# A minibinder against an alphaproteobacterial plasmid stabilization protein

The binder covered a mostly helical surface of its target, a plasmid stabilization protein from Alphaproteobacteria, where aromatic and aliphatic side chains lay among arginines and lysines.

Target sequence: MKIVFLEATTRDILWFRYYYRSVFPEGSAKAAAHLKGIQRTLAANPYAGHKSEACENVRELSITRTPFTLIYRVAPTRIEVLRLWDTRQGNGF

Starting binder, 94 residues: GSEEVEELLEELRRLAEEALKALEELERDPTENNRERLRRLAIRFARLYKRIKRNPGATKEQRKRATSIRGEVLIVALFVEGGDGFVEILESDD

Folding the sequences together gives this model.
Amino acid sequence: MKIVFLEATTRDILWFRYYYRSVFPEGSAKAAAHLKGIQRTLAANPYAGHKSEACENVRELSITRTPFTLIYRVAPTRIEVLRLWDTRQGNGF
Amino acid sequence: GSEEVEELLEELRRLAEEALKALEELERDPTENNRERLRRLAIRFARLYKRIKRNPGATKEQRKRATSIRGEVLIVALFVEGGDGFVEILESDD
Repeated sequence: MKIVFLEATTRDILWFRYYYRSVFPEGSAKAAAHLKGIQRTLAANPYAGHKSEACENVRELSITRTPFTLIYRVAPTRIEVLRLWDTRQGNGF
Repeated sequence: GSEEVEELLEELRRLAEEALKALEELERDPTENNRERLRRLAIRFARLYKRIKRNPGATKEQRKRATSIRGEVLIVALFVEGGDGFVEILESDD
């Protein structure tokens, strides 16, 4: 199943890219591997994430060993990513 | 030795920046011309990356730096429409 990053993720993706280029570049290789792994997992098993408590029909899947979580929904022919959320932005790290 | 690997790493960094620019251009303007340019950069990048990884003079730290540089390009490519071919070239075991 194809994964589509919706317009709402534009700023999230910019932050993700900036983080692994400027803030924590030494983590980029592992982050890339985990991100690819999560994308493959979702393509093969769209319901791998857990259901969101906040919103019906929305699922969440953390990218292993990163502070980022994919927030997505399963549409009839594709997986639609709604947010790529840095959990630390709301926590005050 | 280790000094020649350092020069290869500098070239790898420059090629990574070209690839990042090409990915941005493809994202903005998904033409066949831009896809082909990115494909050519991917082949060059992958070859240089392997030269570093296979170099008996490369230290553990230098090998990690090469892997990190590759990771920086991959995390951009994984979000770009048409970037899958680029990712496949970079990750293929030649």

All structures and outcomes described here were computed predictions, unverified by measurement. Each trial was made from the baseline, the best design up to that point. Residues belong to the binder unless marked as the target's.

## Helix 3 and its flanks

Trial 1 changed Gly71 to Ser and Phe79 to Ile, both in helix 3. Gly71 had grazed target Ser28, Ala29 and Ala32, while Phe79 had nestled among target Phe5, Ile13, Phe16, Leu35 and Leu84. The predicted annotation for the pair was affinity-reducing. The variant could not be placed reliably on the target, so poorer filling of that hydrophobic pocket remained a conjecture.

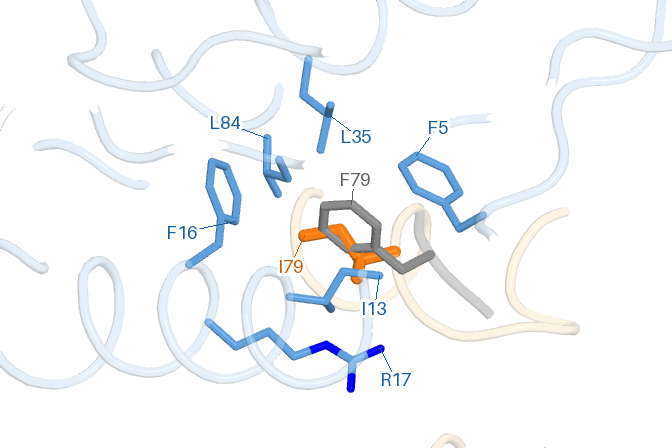
Phe79 to Ile, overlaid on the earlier pose, with the old side chain gray, the new one orange, and target residues including Phe5, Ile13 and Phe16 blue. Only one of the repeated predictions is pictured each time, with dashes for its possible hydrogen bonds; only those that persist from model to model count as bonds in the text.

Trial 2 changed Leu74 to Ile and Val76 to Met. Leu74 had only brushed target Ala32, and Val76 had rested on target Arg17. Carrying both, the binder was greatly improved in predicted binding and became the baseline. Ile74 packed against target Ala32, and Met76 kept the packing on target Arg17 while adding a hydrogen bond from its own backbone. A closer fit probably helped, though neither replacement was tested alone.

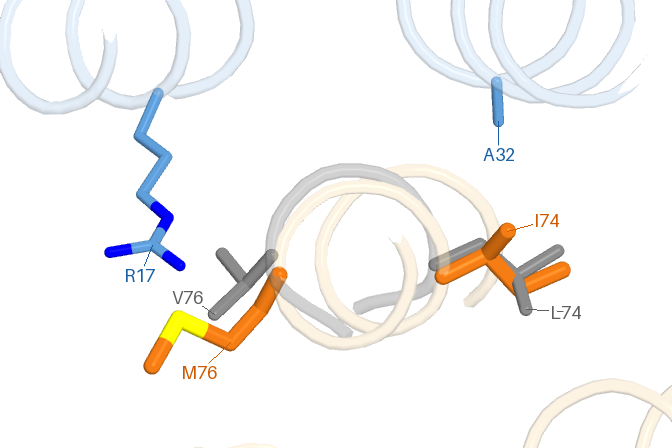
Val76 to Met and Leu74 to Ile, with target Arg17 and Ala32.

Trial 3 changed Arg28 to Lys in helix 1 and Gly71 to Ser. Arg28 had no lasting target contact, and Gly71 had skimmed target Ser28, Ala29 and Ala32. The variant's modelled affinity came out behind the baseline. Ser71 packed on target Ser28, while Ser68 lost its hydrogen bonds to target Pro25 and Ser28, and Glu17 its salt bridge to target Arg21. Which replacement caused the decline was unresolved.

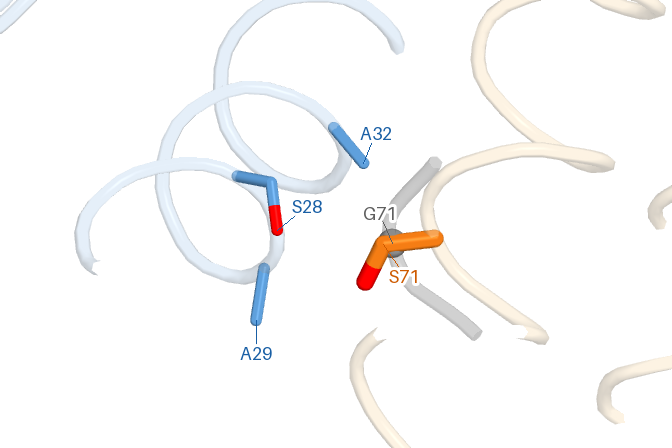
Gly71 to Ser, with target Ser28, Ala29 and Ala32.

Trial 4 changed Glu27 to Arg in helix 1 and Asp84 to Glu in helix 4. Neither old residue had steadily touched the target in the baseline. Introduced together, they gave an improved predicted affinity and were carried forward. Arg27 hydrogen-bonded to target Thr10 and the backbone of target Phe5, and Glu24 gained a salt bridge to target Arg17. Glu84 made no steady contact, so arginine's reach and hydrogen-bond donors were the likelier, though unproven, explanation.

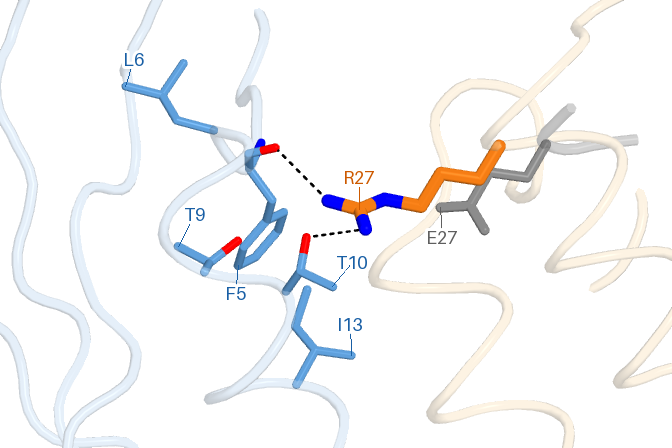
Glu27 to Arg, with target Phe5, Leu6, Thr9, Thr10 and Ile13.

Trial 5 changed Ile74 to Val and Leu78 to Val. Both had touched target Ala32; Leu78 had also packed on target Leu35 and Lys36, with its backbone bonded to target Gln39. Introducing the valines brought a steep decline in predicted binding. No dependable bound arrangement emerged, but the shorter side chains may have failed to reach the target helix.

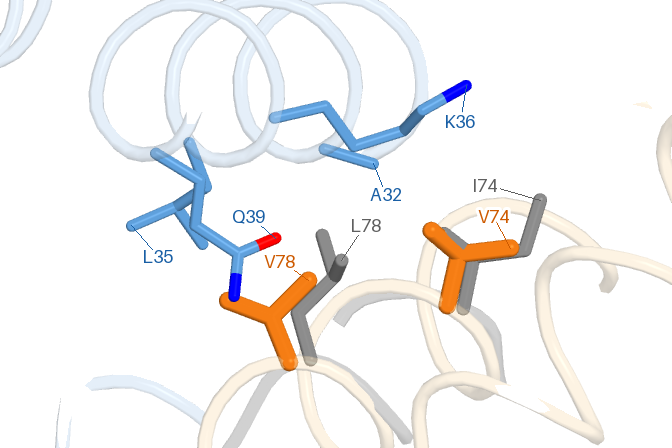
Leu78 to Val and Ile74 to Val, with target Ala32, Leu35, Lys36 and Gln39.

## The charged rim and the hydrophobic pocket

Trial 6 changed Leu20 to Gly in helix 1 and Glu81 to Val in the loop after helix 3. Leu20 had grazed target Arg17 and Arg21, and Glu81 had formed a salt bridge with target Lys2. The computed annotation was affinity-neutral, and the baseline stood. Val81 still lay against target Lys2, while Gly20 made no steady contact. The Glu81 and Glu24 salt bridges and the Arg27 hydrogen bonds disappeared, suggesting that these polar links were dispensable here.

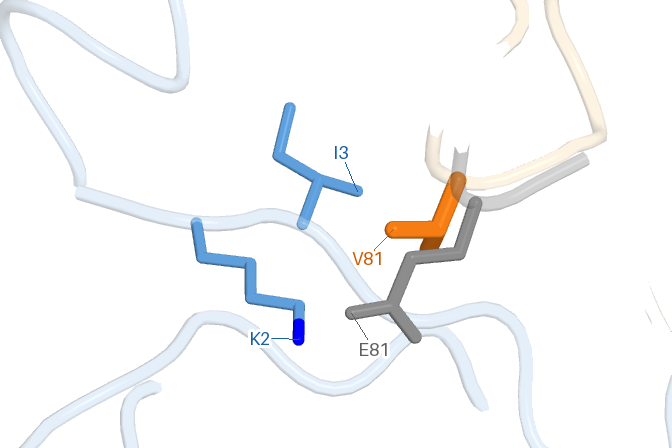
Glu81 to Val, with target Lys2 and Ile3.

Trial 7 changed Glu72 to Pro in helix 3. The glutamate had packed and paired its charge with target Arg21. Carrying proline, the binder was severely impaired in predicted binding. Pro72 touched target Arg21 and Ser28, but the salt bridge and the Ser68 hydrogen bonds were gone. Proline lacks a backbone amide hydrogen, so it probably distorted the helix as well as removing a charge.

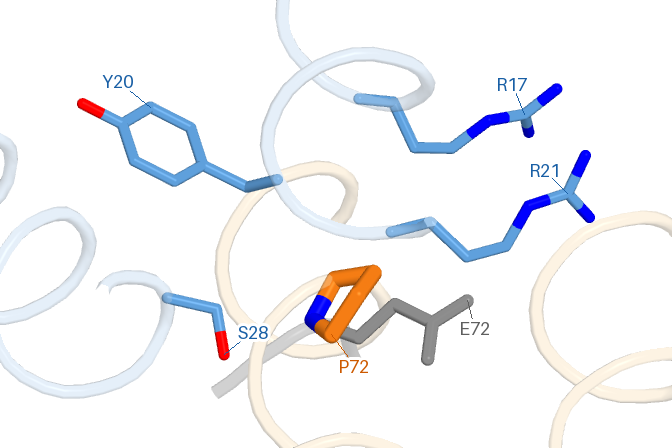
Glu72 to Pro, with target Arg17, Tyr20, Arg21 and Ser28.

Trial 8 changed Glu72 to Asp and Phe79 to Leu, altering the partner of target Arg21 and the occupant of the pocket. The variant's computed affinity came out far behind the baseline. Asp72 formed salt bridges with target Arg17 and Arg21, but Leu79 missed target Phe16 and Leu84. With charge pairing preserved, loss of the broad aromatic ring seemed the more plausible cause.

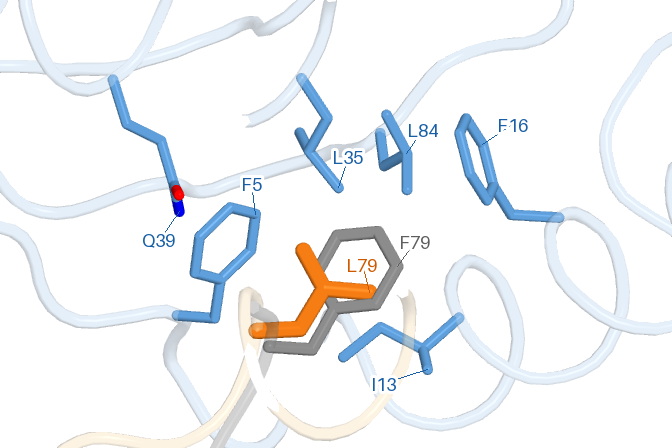
Phe79 to Leu, with target Phe5, Ile13, Phe16, Leu35 and Leu84.

Trial 9 changed Leu20 to Met and Ser68 to Asp. Leu20 had brushed target Arg17 and Arg21; Ser68, in helix 3, had hydrogen-bonded to target Ser28 and the backbone of target Pro25. Introduced into the binder, the pair compromised predicted affinity. Met20 stayed peripheral, while Asp68 lost the bond to target Pro25 and lay against target Glu26, where like charges may have repelled. Glu24 and Arg27 also lost polar contacts.

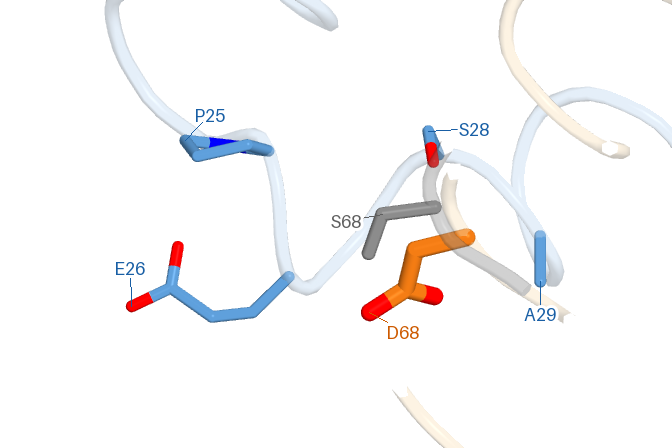
Ser68 to Asp, with target Pro25, Glu26, Ser28 and Ala29.

## Along the target helix from Ser28 to Gln39

Trial 10 changed Leu78 to His and Phe79 to Tyr. The old residues had shared target Leu35, with Leu78 along the target helix and Phe79 in the pocket. Introducing the pair produced a large decline in modelled binding. The binder had no trustworthy placement, perhaps because polar groups were costly to bury against this largely nonpolar surface.

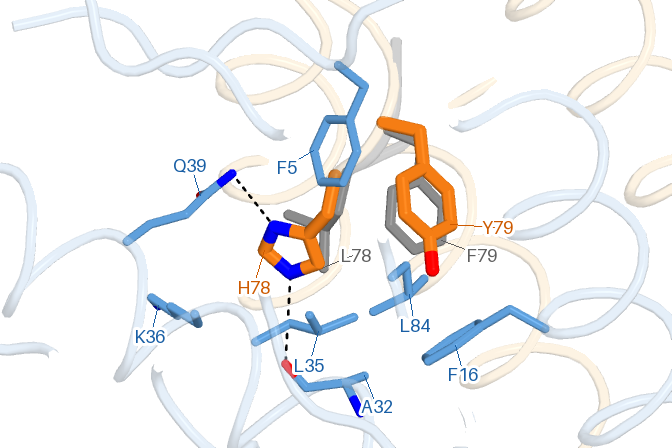
Leu78 to His and Phe79 to Tyr, with target Phe5, Phe16, Leu35 and Lys36.

Trial 11 changed Gly71 to Leu and Leu78 to Gln. Gly71 had lain lightly against target Ser28, Ala29 and Ala32, and Leu78 had covered target Ala32, Leu35 and Lys36. The predicted annotation was strongly affinity-reducing. Leu71 packed on target Ser28 and Ala29, and Gln78 hydrogen-bonded to the backbone of target Ala32 and Lys36. Crowding at position 71, lost hydrophobicity at 78, or both may have outweighed the new bonds.

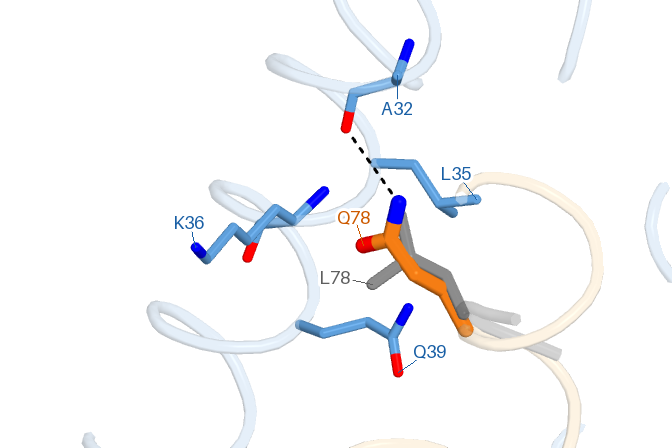
Leu78 to Gln, with target Ala32, Leu35, Lys36 and Gln39.

Trial 12 changed Leu78 to Trp and Glu91 to Trp. Leu78 had occupied that same patch, and Glu91, in helix 4, had formed a salt bridge with target Lys36. Carrying both, the binder was greatly impaired in expected binding. Trp78 reached target Phe5, Leu35, Ile38 and Gln39, while Phe79 lost target Leu35. Trp91 traded the salt bridge for packing on target Ala32 and Ala33. The bulky rings may have disturbed the existing fit.

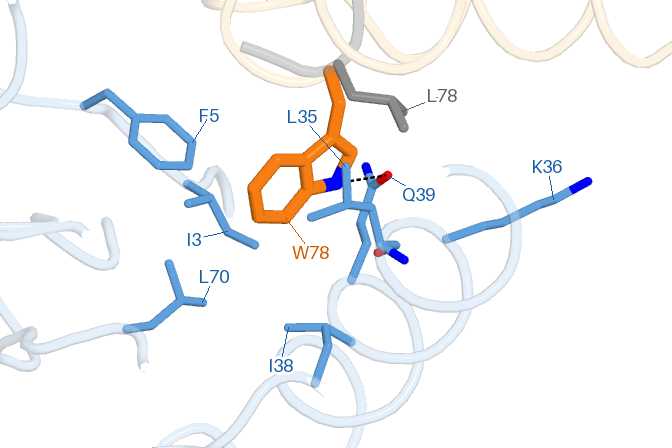
Leu78 to Trp, with target Phe5, Leu35, Ile38 and Gln39.

Trial 13 changed Ile75 to Leu and Met76 to Leu. Ile75 had sat against target Phe16, Tyr20, Ser28 and Ala32, and Met76 against target Arg17. The variant's predicted affinity came out behind the baseline. The leucines kept those partners, and Leu75 added target Ala31 and Leu35, so the contacts did not explain the decline.

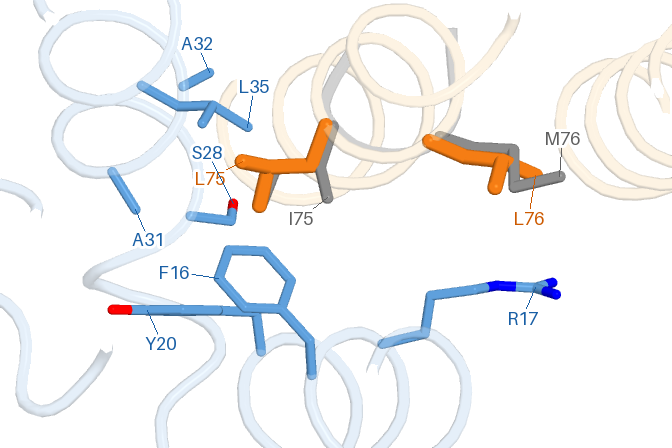
Ile75 to Leu and Met76 to Leu, with target Phe16, Arg17, Tyr20 and Ala32.

## Helix 2 and the surface around target Arg17 and Arg21

Trial 14 changed Leu38 to Ala in helix 2, where the leucine had no stable contact with the target. Introduced alone, it gave an improved computed affinity and joined the baseline. Ala38 also stayed off the target, but Glu24 gained packing on target Arg17, and Arg27 added hydrogen bonds to target Thr9 and the backbone of target Leu6. Ile75 lost target Ser28, and Leu78 lost target Ala32. The smaller residue may have let the binder's helices settle differently.

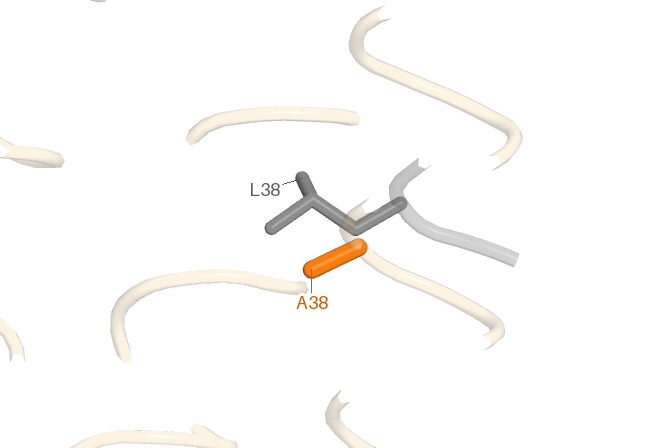
Leu38 to Ala, with no target residue near enough to be drawn.

Trial 15 changed Met76 to Gln and Phe79 to Leu. Met76 had leaned on target Arg17, and Phe79 had filled the pocket. Introducing both led to a sharp decline in predicted binding. Gln76 hydrogen-bonded to target Arg17, but Leu79 again missed target Phe16 and Leu84, and Arg27 lost its bonds to the target backbone. An underfilled pocket was again a plausible cause.

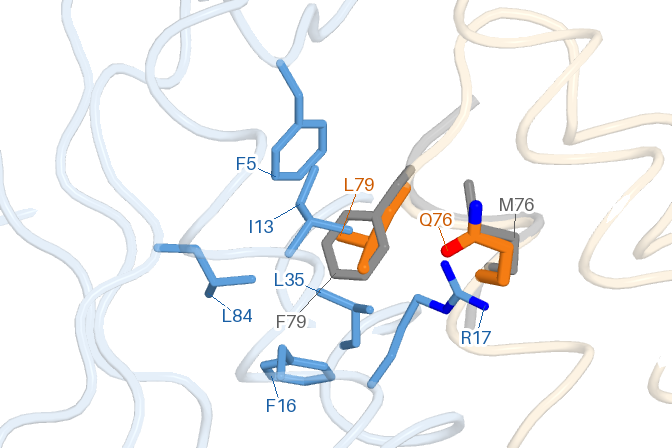
Phe79 to Leu and Met76 to Gln, with target Phe5, Phe16, Arg17 and Leu84.

Trial 16 changed Glu17 to Leu in helix 1, where the glutamate had paired with target Arg21. The modelled annotation was affinity-neutral, and the replacement was not kept. Leu17 had no lasting contact, and Glu72 also lost its salt bridge to target Arg21. These charge pairs apparently contributed little, perhaps because water competed for them.

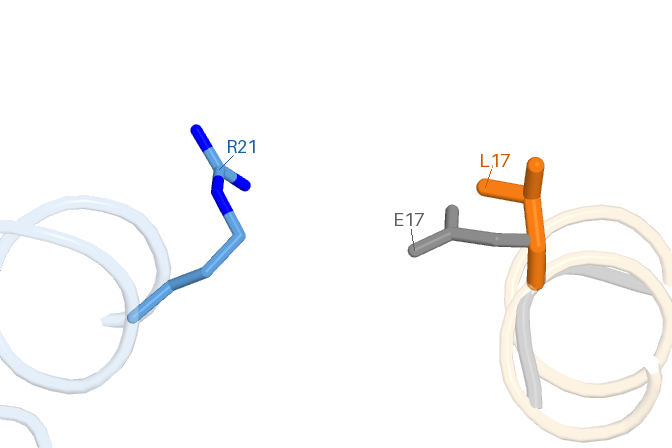
Glu17 to Leu, with target Arg21.

## From target Pro25 to the pocket

Trial 17 changed Ser68 to Gly. The serine had bonded to the backbone of target Pro25 and, through its own backbone, to target Ser28. Carrying glycine, the binder was essentially unchanged in predicted binding, and the baseline stood. Only the bond to target Ser28 remained, suggesting that the hydroxyl was expendable.

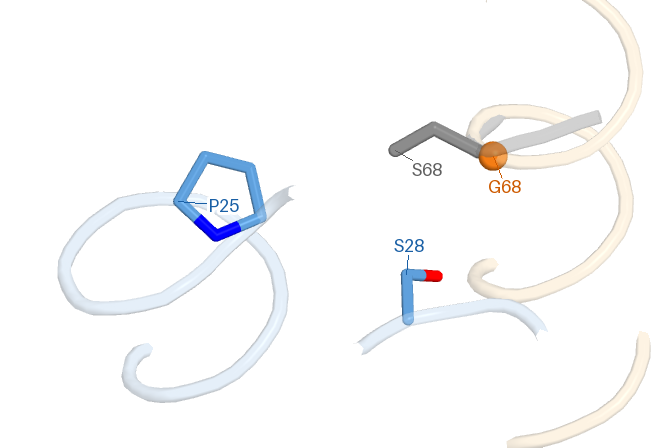
Ser68 to Gly, with target Pro25 and Ser28.

Trial 18 changed Gly71 to Ser alone, at its glancing contact with target Ser28, Ala29 and Ala32. The variant's computed affinity came out about even with the baseline, which was retained. Ser71 packed on target Ser28, while Ser68 and Glu72 lost their hydrogen bonds to the target. Serine seemed tolerable here, so the declines in trials 1 and 3 may have reflected the accompanying replacements or the earlier baselines.

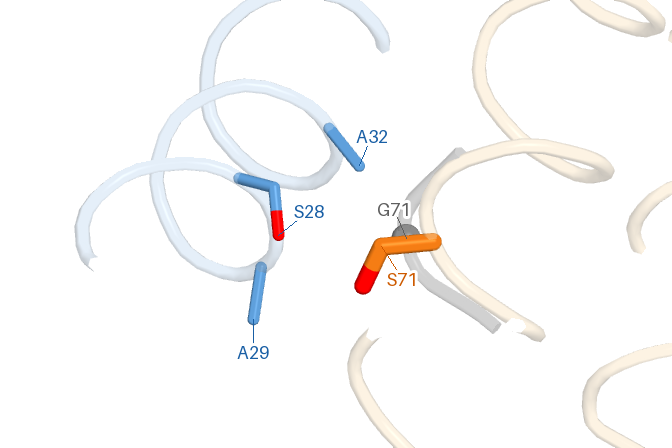
Gly71 to Ser, with target Ser28, Ala29 and Ala32.

Trial 19 changed Met76 to Gln and Phe79 to Ile, at the contacts with target Arg17 and the pocket, respectively. Introduced together, they severely compromised predicted affinity. Gln76 only grazed target Ile13 and Arg17, and Ile79 retained just target Phe5 and Ile13. The smaller, branched side chain probably could not span the pocket, although Gln76 may have shared the cost.

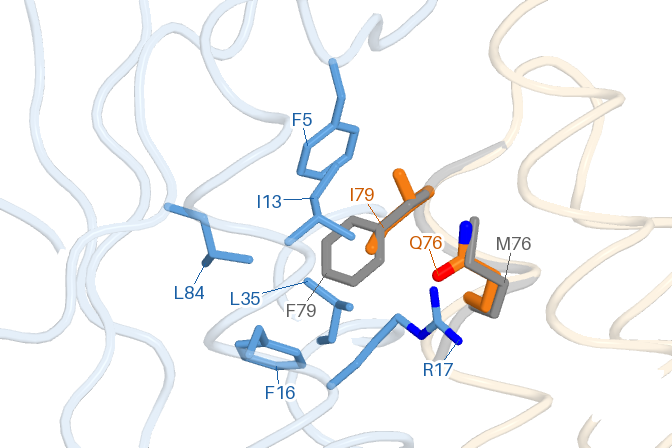
Phe79 to Ile and Met76 to Gln, with target Phe5, Ile13, Phe16 and Arg17.

## The whole interface

The best design came from trial 14 and was predicted to bind far better than the start. It carried Glu27 to Arg, Leu38 to Ala, Leu74 to Ile, Val76 to Met and Asp84 to Glu.

Final binder: GSEEVEELLEELRRLAEEALKALEELRRDPTENNRERARRLAIRFARLYKRIKRNPGATKEQRKRATSIRGEVIIMALFVEGGEGFVEILESDD

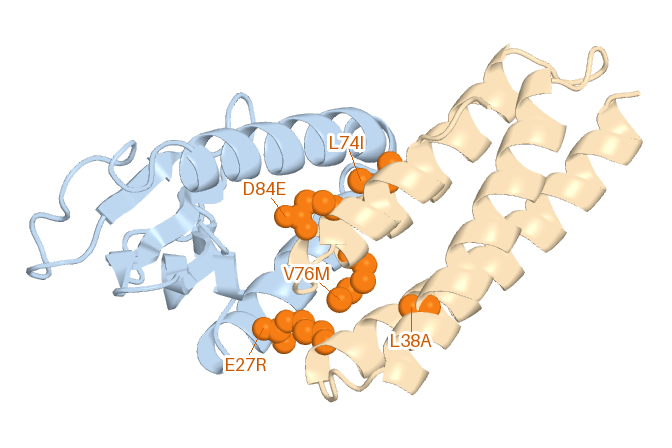
The final complex, with the target pale blue, the binder pale orange, and side chains that differ from the start as orange spheres.

The predictions favored a closely fitted hydrophobic face on helix 3: an aromatic Phe79 in the pocket around target Phe16, a medium-sized Leu78 against target Leu35 and Lys36, Ile74 and Ile75 around target Ala32, and a flexible Met76 along target Arg17. Every variant altering position 78 or 79 fared worse, though each carried a second replacement. Beyond that face, they favored a small residue at 38 and, tested alongside Glu84, a long hydrogen-bond donor at 27.

Several polar contacts at the rim could be lost with little predicted cost, and new hydrogen bonds did not rescue an altered hydrophobic face. The predictions argued against proline at 72 and, from paired replacements, against aspartate at 68, bulk at 71, leucines at 75 and 76 together, tryptophan at 78, and smaller or more polar side chains at 78 and 79.